Scientist: The target is a DUF2922 family protein from Lactobacillales, possibly just one domain of it: MVTILKLHFKDSLGKDRYIKIAKPKKGLDKETVQKAMQLMVSAHLMQSEGADMLAIPLGAKYVTTTEESVYSDKD

The starting design is a 74-residue minibinder: MSKKLELLFEVVKSLMDIFDIENKKELLEFVEENFPGFSYLDGFKEIVSLYYENEGKSFEELEKEYPEYFKKYA

Predicted starting complex, target first:
């Protein structure tokens, strides 16, 4: 079972941008994640072609992936 | 130390604390995975490595001892 934290932003041109955090801290609340995302926006460190890549934080979600085997020839 | 560099390190420290990034290797992997193809981090990885190798020193002290790593951010 693998869990990531997926951060959703708009760039300054209105385009959707996503950042995926491997091994996120469990149980992060809204305020904590919003503060981190706002710091990333405020730093203006990710720019491409004169536009900020991270301009407006829109949300964050934990994404969990599980695999259930139906078949495997390996023994 | 420039304002841009100070904000960069504040972001890094917050990400390490909030997202449970435990060491230099994980931090550098996170940066490479999430900010590919952008040269805004020229020298950043070197400064991060220097910081971890000199635990207990401030970035101002590191700037005095290793000024060549910080010229780009002056």
């Amino acid at each position: 079972m693998v869990t990531i934290l997926k951060l959703h932003f708009k760039d300054s041109l209105g385009k959707d941008r996503y950042i995926k955090i491997a091994k996120p801290k469990k149980g992060l609340d809204k305020e904590t994640v919003q503060k981190a995302m706002q710091l990333m926006v405020s730093a203006h460190l990710m720019q491409s072609e004169g536009a900020d890549m991270l301009a407006i934080p829109l949300g964050a979600k934990y994404v969990t992936t599980t695999e259930e085997s139906v078949y495997s020839d390996k023994d | 130390m420039s304002k841009k560099l100070e904000l960069l390190f504040e972001v890094v420290k917050s990400l390490m604390d909030i997202f449970d990034i435990e060491n230099k290797k994980e931090l550098l992997e996170f940066v490479e995975e999430n900010f590919p193809g952008f040269s805004y981090l020229d020298g950043f990885k070197e400064i991060v490595s220097l910081y971890y190798e000199n635990e207990g020193k401030s970035f101002e002290e590191l700037e005095k001892e290793y000024p060549e790593y910080f010229k780009k951010y002056a």

Which part of the target are we considering?

Colleague: A largely hydrophobic surface formed by the strand from Ile19 to Ile21, a loop bearing Lys23 and Lys25, the helical stretch from Thr32 to Ala43, and the following loop with His44, Leu45 and Met46. All structures and binding effects here are computed predictions, not experimental measurements.

Scientist: What does F35L do, in a binder loop?

Colleague: The starting design has no reliable placement on the target, so Phe35 has no known partners. Predicted binding is unchanged. The smaller hydrophobic side chain leaves the placement just as uncertain.

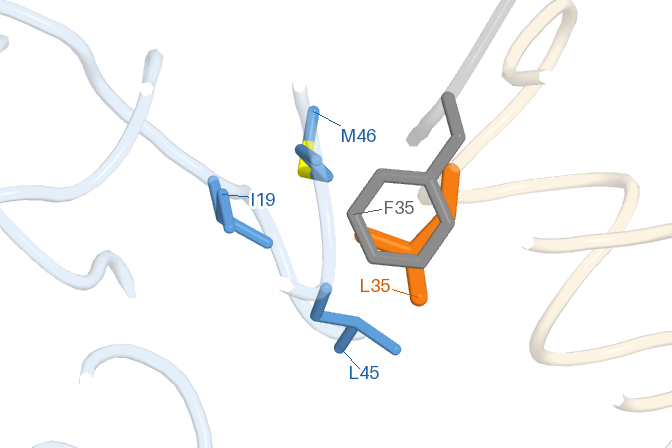
Binder replacement F35L near target Ile19, Leu45 and Met46, with the old side chain gray, the new one orange and target residues blue. Only one of the repeated predictions is pictured each time, with dashes for its possible hydrogen bonds; some don't hold up in repeat predictions, and the text doesn't count them.

Scientist: And F38Q together with Y40R?

Colleague: Neither loop aromatic has contacts we can trust. The pair is predicted to be tolerated, but the more polar mutant still has no settled position, so this says little about either residue.

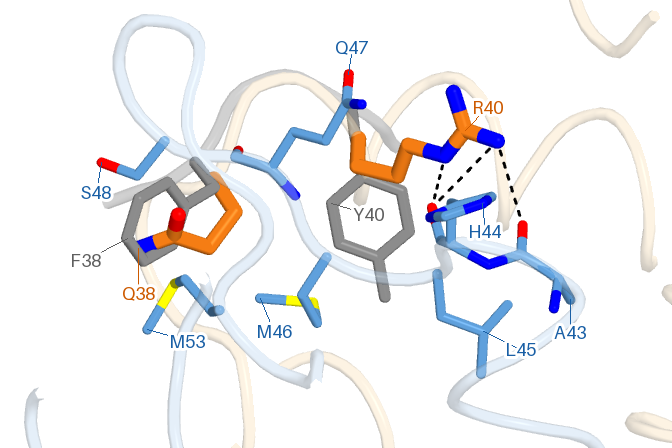
Replacements F38Q and Y40R, with target residues including His44, Leu45, Met46 and Gln47.

Scientist: What about Y40V alone?

Colleague: Tyr40 again has no assignable partner, and predicted binding is unchanged. Small, branched valine does no more than long, charged arginine to settle the complex.

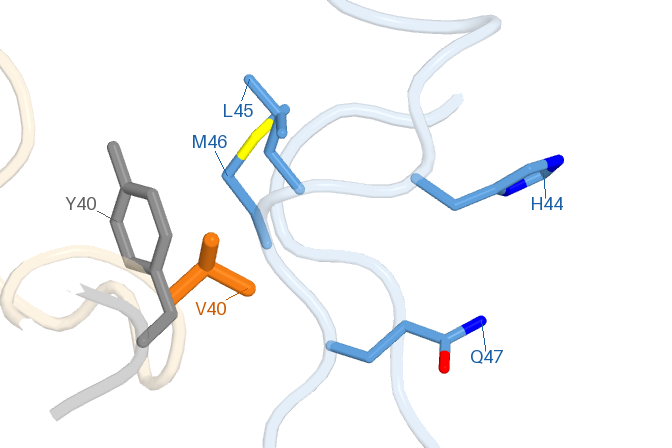
Replacement Y40V near target His44, Leu45, Met46 and Gln47.

Scientist: How does I47M fare, in the binder's third helix?

Colleague: Ile47 has no dependable contacts to start from. Predicted binding is improved, and this mutant becomes the working design. The binder now has a definable interface, yet Met47 makes no lasting contact with the target. Its flexible chain may alter the binder's internal packing, but the contacts don't explain the gain.

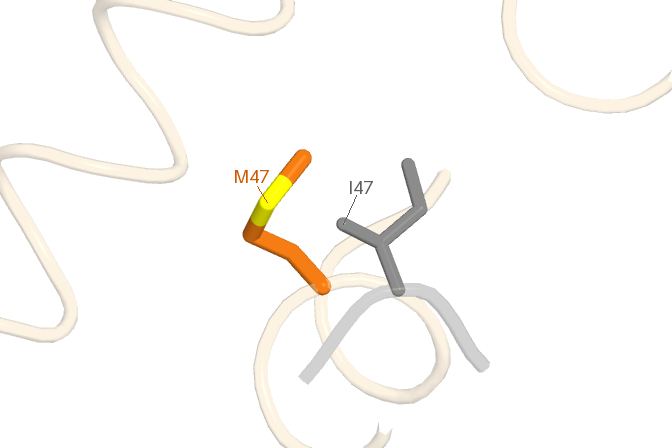
Replacement I47M, with the old binder laid onto the new pose and no target residue close enough to draw.

Scientist: What happens with F19M?

Colleague: Phe19, in the loop after the binder's first helix, rests against target Ile21. The replacement is predicted to be advantageous and is kept. Met19 only grazes target Ile21, Lys23, Pro24 and Lys25, but other contacts shift. Binder Lys4 gains a hydrogen bond to the backbone of target Ala43, and binder Phe35 moves from target Met40 to Leu45 and Met46, while binder Lys4 and Leu7 leave Met46. A pliable side chain may let the binder seat itself differently than a rigid ring does.

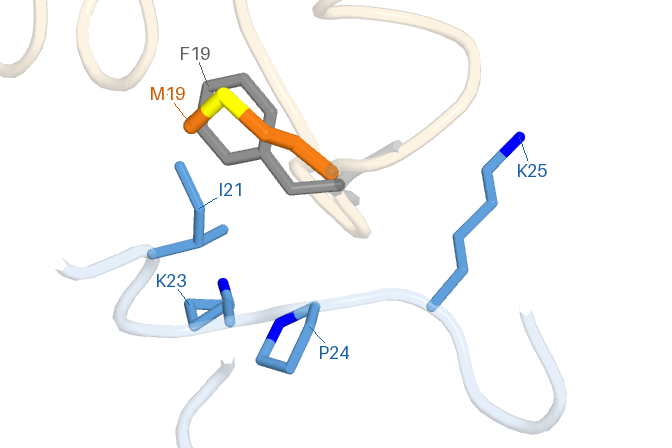
Replacement F19M beside target Ile21, Lys23, Pro24 and Lys25.

Scientist: Suppose we combine E55K and E65D.

Colleague: Glu55 in a loop and Glu65 in the fourth helix have no steady target partners. Predicted binding is improved, so both join the working design. Neither new residue engages the target, but binder Glu22 gains a salt bridge to target Lys23, while binder Asp20 loses contact with target Lys25. The effect seems indirect, and neither replacement can be credited alone.

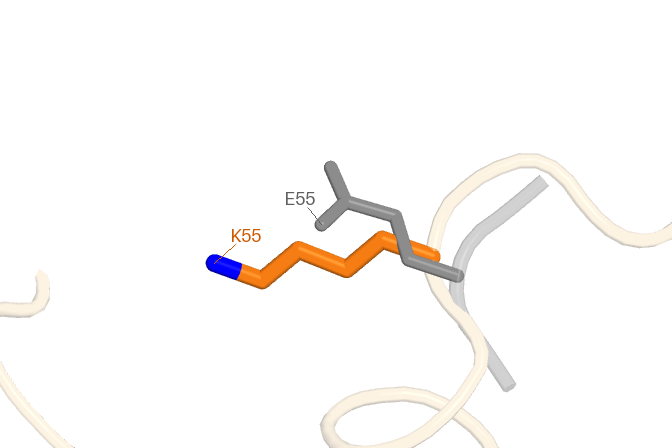
Replacement E55K, with no target residue close enough to draw.

Scientist: What about K45I, in the third helix?

Colleague: Binder Lys45 has no persistent target contact. The replacement is predicted to be tolerated, and the working design stays as it is. Ile45 finds no partner either, so its added hydrophobicity seems unused. Binder Ile18 and Asp20 pick up target Thr32 and Lys25, respectively, without evident benefit.

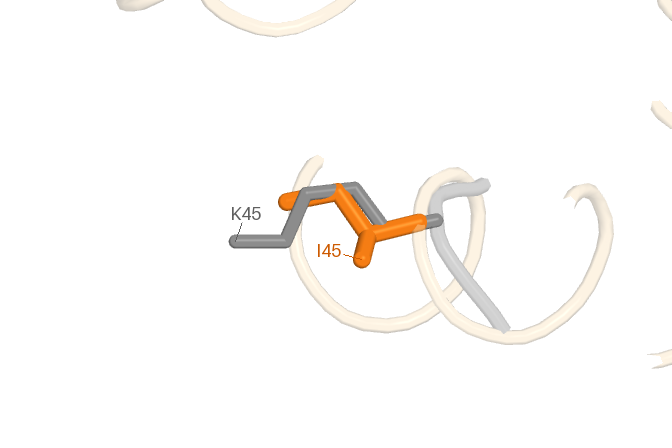
Replacement K45I, with no target residue near enough to show.

Scientist: And F38Q by itself, on this working design?

Colleague: Binder Phe38 now lies against target His44 and Leu45. Predicted binding is reduced, so phenylalanine stays. Gln38 instead touches target Met46 and hydrogen-bonds to the backbone of Gln47. Binder Val11 gains target Met40 and Leu45, but the Glu22 salt bridge disappears. A new hydrogen bond apparently cannot repay the loss of a broad nonpolar face over Leu45.

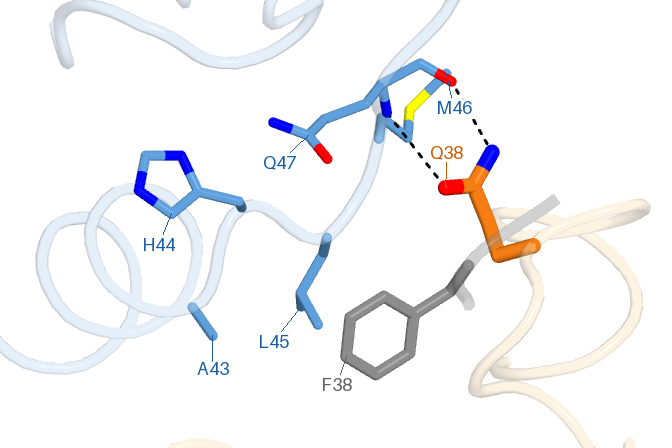
Replacement F38Q among target His44, Leu45, Met46 and Gln47.

Scientist: What does Y69E do, in the fifth helix?

Colleague: Tyr69 makes no regular contact with the target. The replacement is predicted to be damaging and is dropped. Glu69 has no target partner either. Binder Asp20 and Ile21 gain contacts with target Lys25 and Lys23, respectively, while the Glu22 salt bridge is lost. The tyrosine might support the binder's own fold, though these contacts cannot establish that.

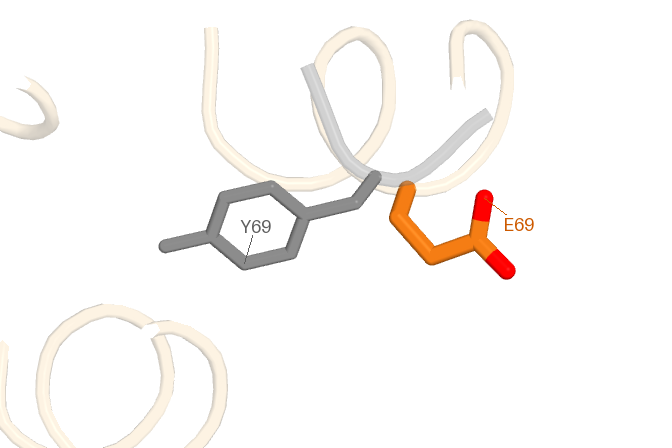
Replacement Y69E, with no target residue within drawing range.

Scientist: Back at binder position 35, what about F35S?

Colleague: Phe35 now spans target Ile19, Leu45 and Met46. With serine, predicted binding is reduced, and the mutant is set aside. Ser35 holds none of those contacts. Binder Leu7 also loses target Ser42, binder Leu15 loses target Met40, and the Glu22 salt bridge goes, although Val11 and Asp20 gain contacts. Serine is probably too small and polar to cover this hydrophobic patch. The earlier tolerance of leucine tells us little, since that binder had no settled position.

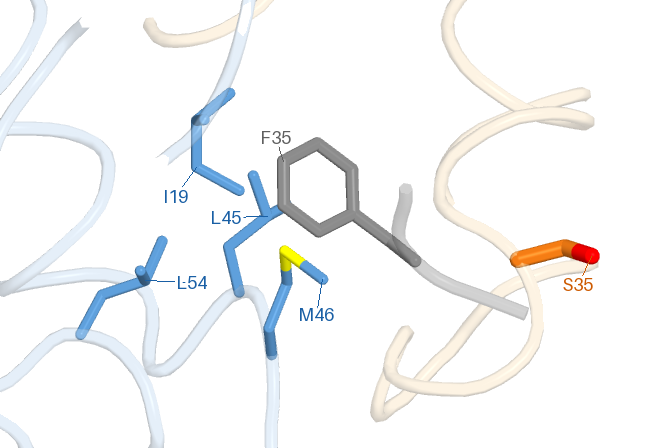
Replacement F35S near target Ile19, Leu45, Met46 and Leu54.

Scientist: What if we restore the original residue with M19F?

Colleague: Binder Met19 currently leans on target Ile21. Predicted binding is sharply reduced, so methionine remains. Phe19 touches Ile21 too, but binder Leu15 loses target Met40, binder Ile18 loses target Ile21, and the Glu22 salt bridge breaks. Binder Lys4 and Leu7 return to target Met46. This fits the earlier inference that the ring keeps its own contact while unsettling others.

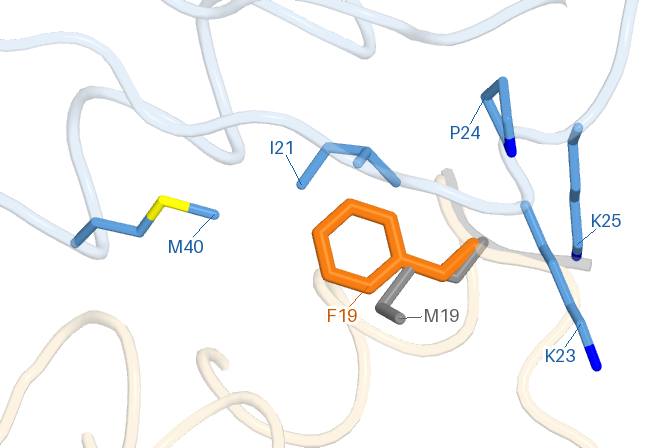
Replacement M19F with target Ile21, Lys23, Pro24, Lys25 and Met40.

Scientist: And A74S, at the binder's C-terminus?

Colleague: Ala74 has no stable partner on the target. Serine is predicted to be advantageous and enters the working design. It doesn't engage the target either, though binder Ile18 gains target Thr32 and binder Asp20 regains target Lys25. Those same contacts came with K45I to no benefit, so the reason is unclear.

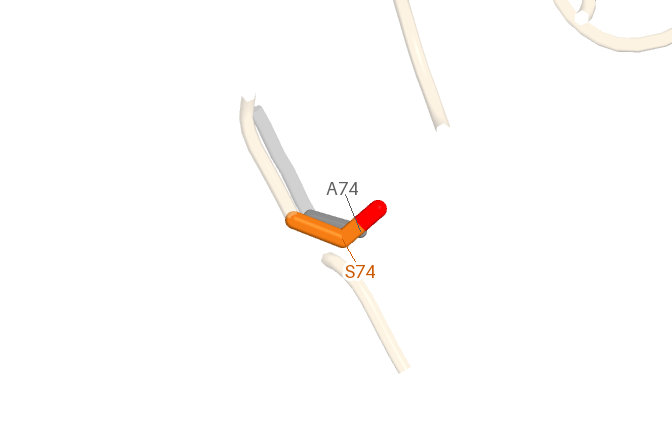
Replacement A74S, with no target residue close enough to draw.

Scientist: How does F38Q behave with Ser74 in place?

Colleague: Phe38 still covers target His44 and Leu45. The replacement is predicted to be severely damaging and is not kept. Gln38 again reaches target Met46 and the Gln47 backbone. This time the Glu22 salt bridge is not lost, which points to the missing ring as the likelier cause.

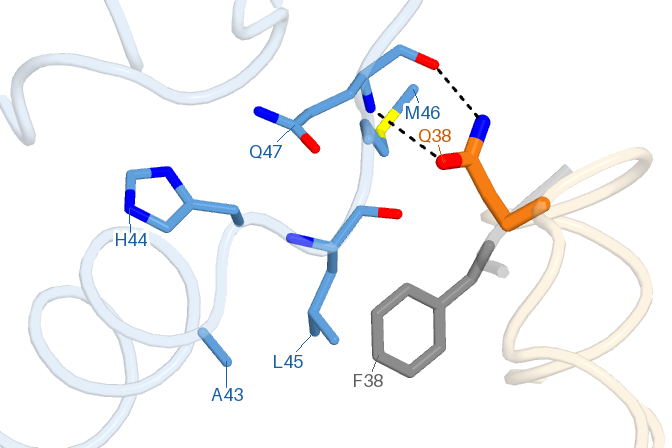
Replacement F38Q beside target Ala43, His44, Leu45, Met46 and Gln47.

Scientist: What about E6N, in the first helix?

Colleague: Binder Glu6 has no sustained target contact. Predicted binding is unchanged, and the working design keeps glutamate. Asn6 also stays out of the interface, so the charge here seems to matter little.

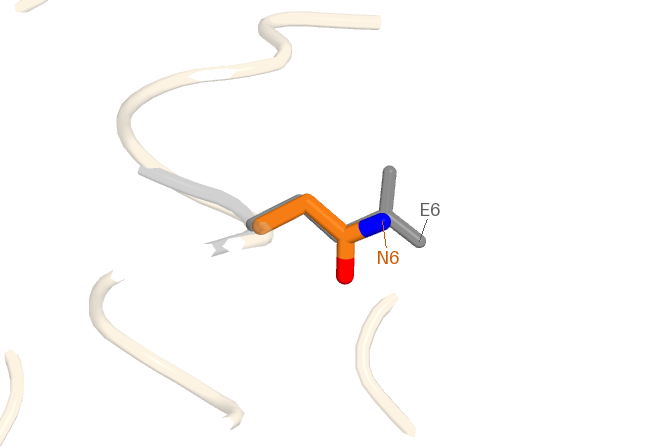
Replacement E6N, with no target residue near enough to show.

Scientist: How does F38L compare?

Colleague: It removes the same ring from target His44 and Leu45. Predicted binding is greatly reduced, so Phe38 stays. Leu38 retains Leu45 but not His44, and binder Ile18 loses target Thr32. Hydrophobicity alone seems insufficient. Taken with glutamine, this suggests the position needs the reach and flat face of a ring to cover both residues.

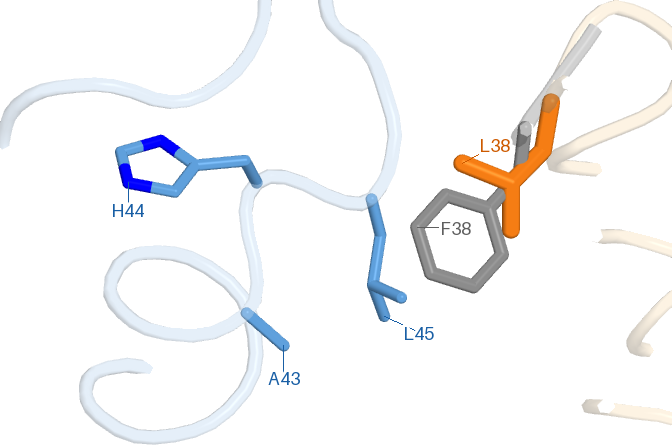
Replacement F38L near target Ala43, His44 and Leu45.

Scientist: What does D20W do, in the loop after the first helix?

Colleague: Binder Asp20 touches target Lys23 and Lys25 and shares a backbone-to-backbone hydrogen bond with Lys23. Tryptophan is predicted to be damaging and is left out. It preserves all those contacts, though binder Ile18 loses target Thr32. A small, negative side chain plausibly suits two lysines better than a bulky, neutral one.

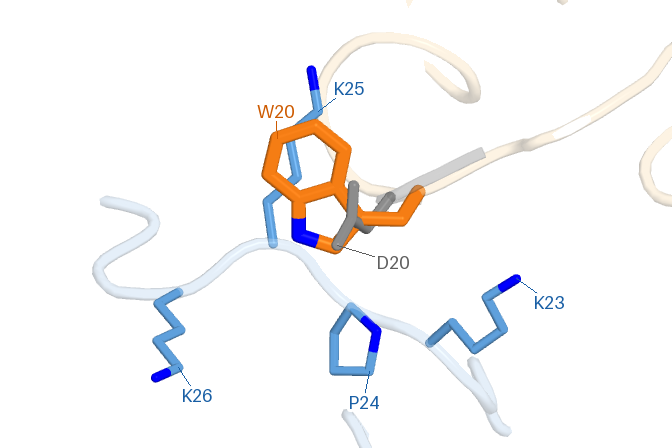
Replacement D20W beside target Lys23, Pro24, Lys25 and Lys26.

Scientist: And M1S, at the N-terminus?

Colleague: Binder Met1 forms no lasting target contact. Predicted binding is improved, and this mutant becomes the working design. Ser1 has no target partner either. A small polar residue may suit a free chain end, but the contacts offer no explanation.

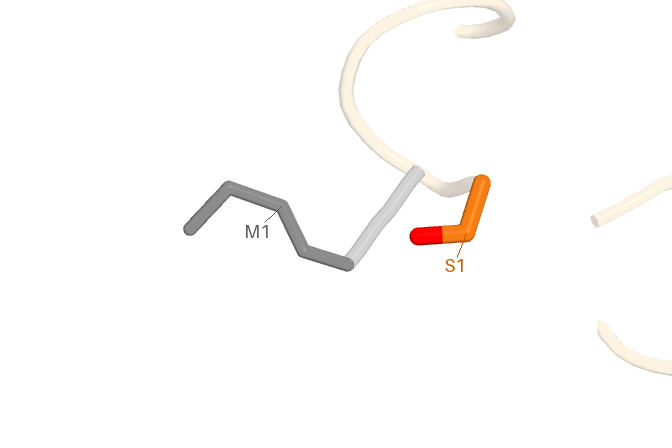
Replacement M1S, with the old binder laid onto the new pose and no target residue close enough to draw.

Scientist: What happens with L8V, in the first helix?

Colleague: Binder Leu8 just brushes target Ala43 and Leu45. The replacement is predicted to be highly damaging, so leucine is retained. Val8 keeps neither contact, and binder Phe35, Phe38 and Phe44 all lose target Leu45. Phe35 shifts to target Met40, while binder Lys4 and Leu7 meet target Met46. Leu8 probably supports the aromatic cluster around Leu45, whereas valine is shorter and less suited to a helix.

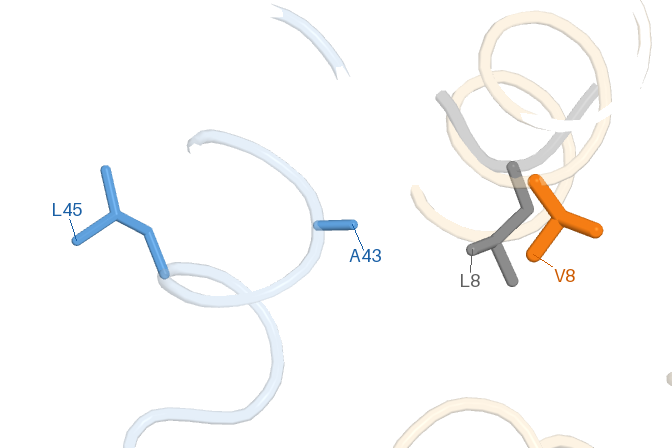
Replacement L8V near target Ala43 and Leu45.

Scientist: And I18L, at the end of that helix?

Colleague: Binder Ile18 nestles against target Ile21, Leu28 and Ala36, and its backbone hydrogen-bonds to that of target Lys25. Predicted binding is unchanged, so the working design keeps isoleucine. Leu18 retains the hydrogen bond, Leu28 and Ala36, and trades Ile21 for Thr32 and Val33. Either shape seems to fit this hydrophobic patch. The Glu22 salt bridge is lost without a net penalty, suggesting it is not essential.

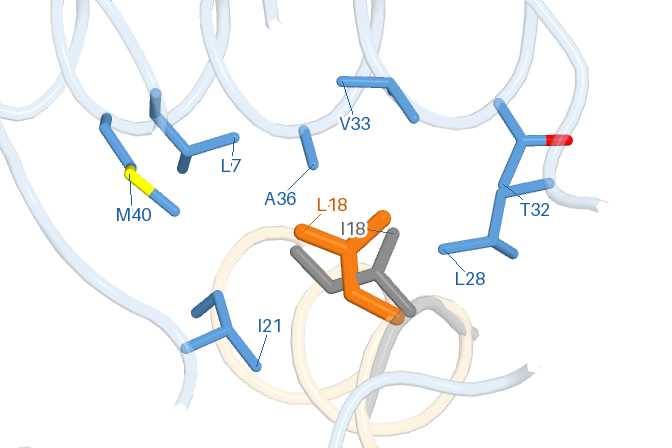
Replacement I18L among target residues including Ile21, Leu28, Thr32, Val33 and Ala36.

Scientist: Which design comes out best overall?

Colleague: The one carrying M1S, F19M, I47M, E55K, E65D and A74S. Its predicted binding is greatly improved over the start, and its interface is confidently modelled.

Its sequence is: SSKKLELLFEVVKSLMDIMDIENKKELLEFVEENFPGFSYLDGFKEMVSLYYENKGKSFEELEKDYPEYFKKYS

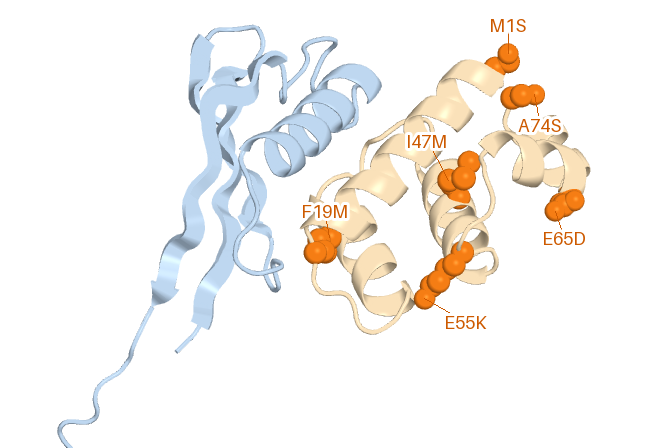
The whole final complex, with the target pale blue, the binder pale orange and side chains that differ from the start shown as orange spheres.

Scientist: So what does this target want from a binder?

Colleague: The predictions favor a close hydrophobic cover over target Leu45, supplied by binder Phe35, Phe38 and Phe44 and probably supported by Leu8. Phe35 also reaches target Ile19, and Phe38 reaches His44. Along the first helix, binder Leu7, Val11 and Leu15 meet the target's helix, and Lys4 hydrogen-bonds to the Ala43 backbone. Position 18 takes isoleucine or leucine, while position 19 favors flexible methionine beside target Ile21, which binder Phe30 also touches.

At the lysine-bearing loop, the modelled interface uses backbone hydrogen bonds from binder residues 16, 18 and 20, and acidic side chains: Asp20 lies against target Lys23, and Glu22 and Glu26 form salt bridges with it.

The predictions argue against valine at binder position 8, phenylalanine at 19, tryptophan at 20, serine at 35, and glutamine or leucine at 38. Outside the interface they favor keeping Tyr69 rather than glutamate, along with Ser1, Met47, Ser74 and the Lys55 and Asp65 pair, for reasons the contacts leave open.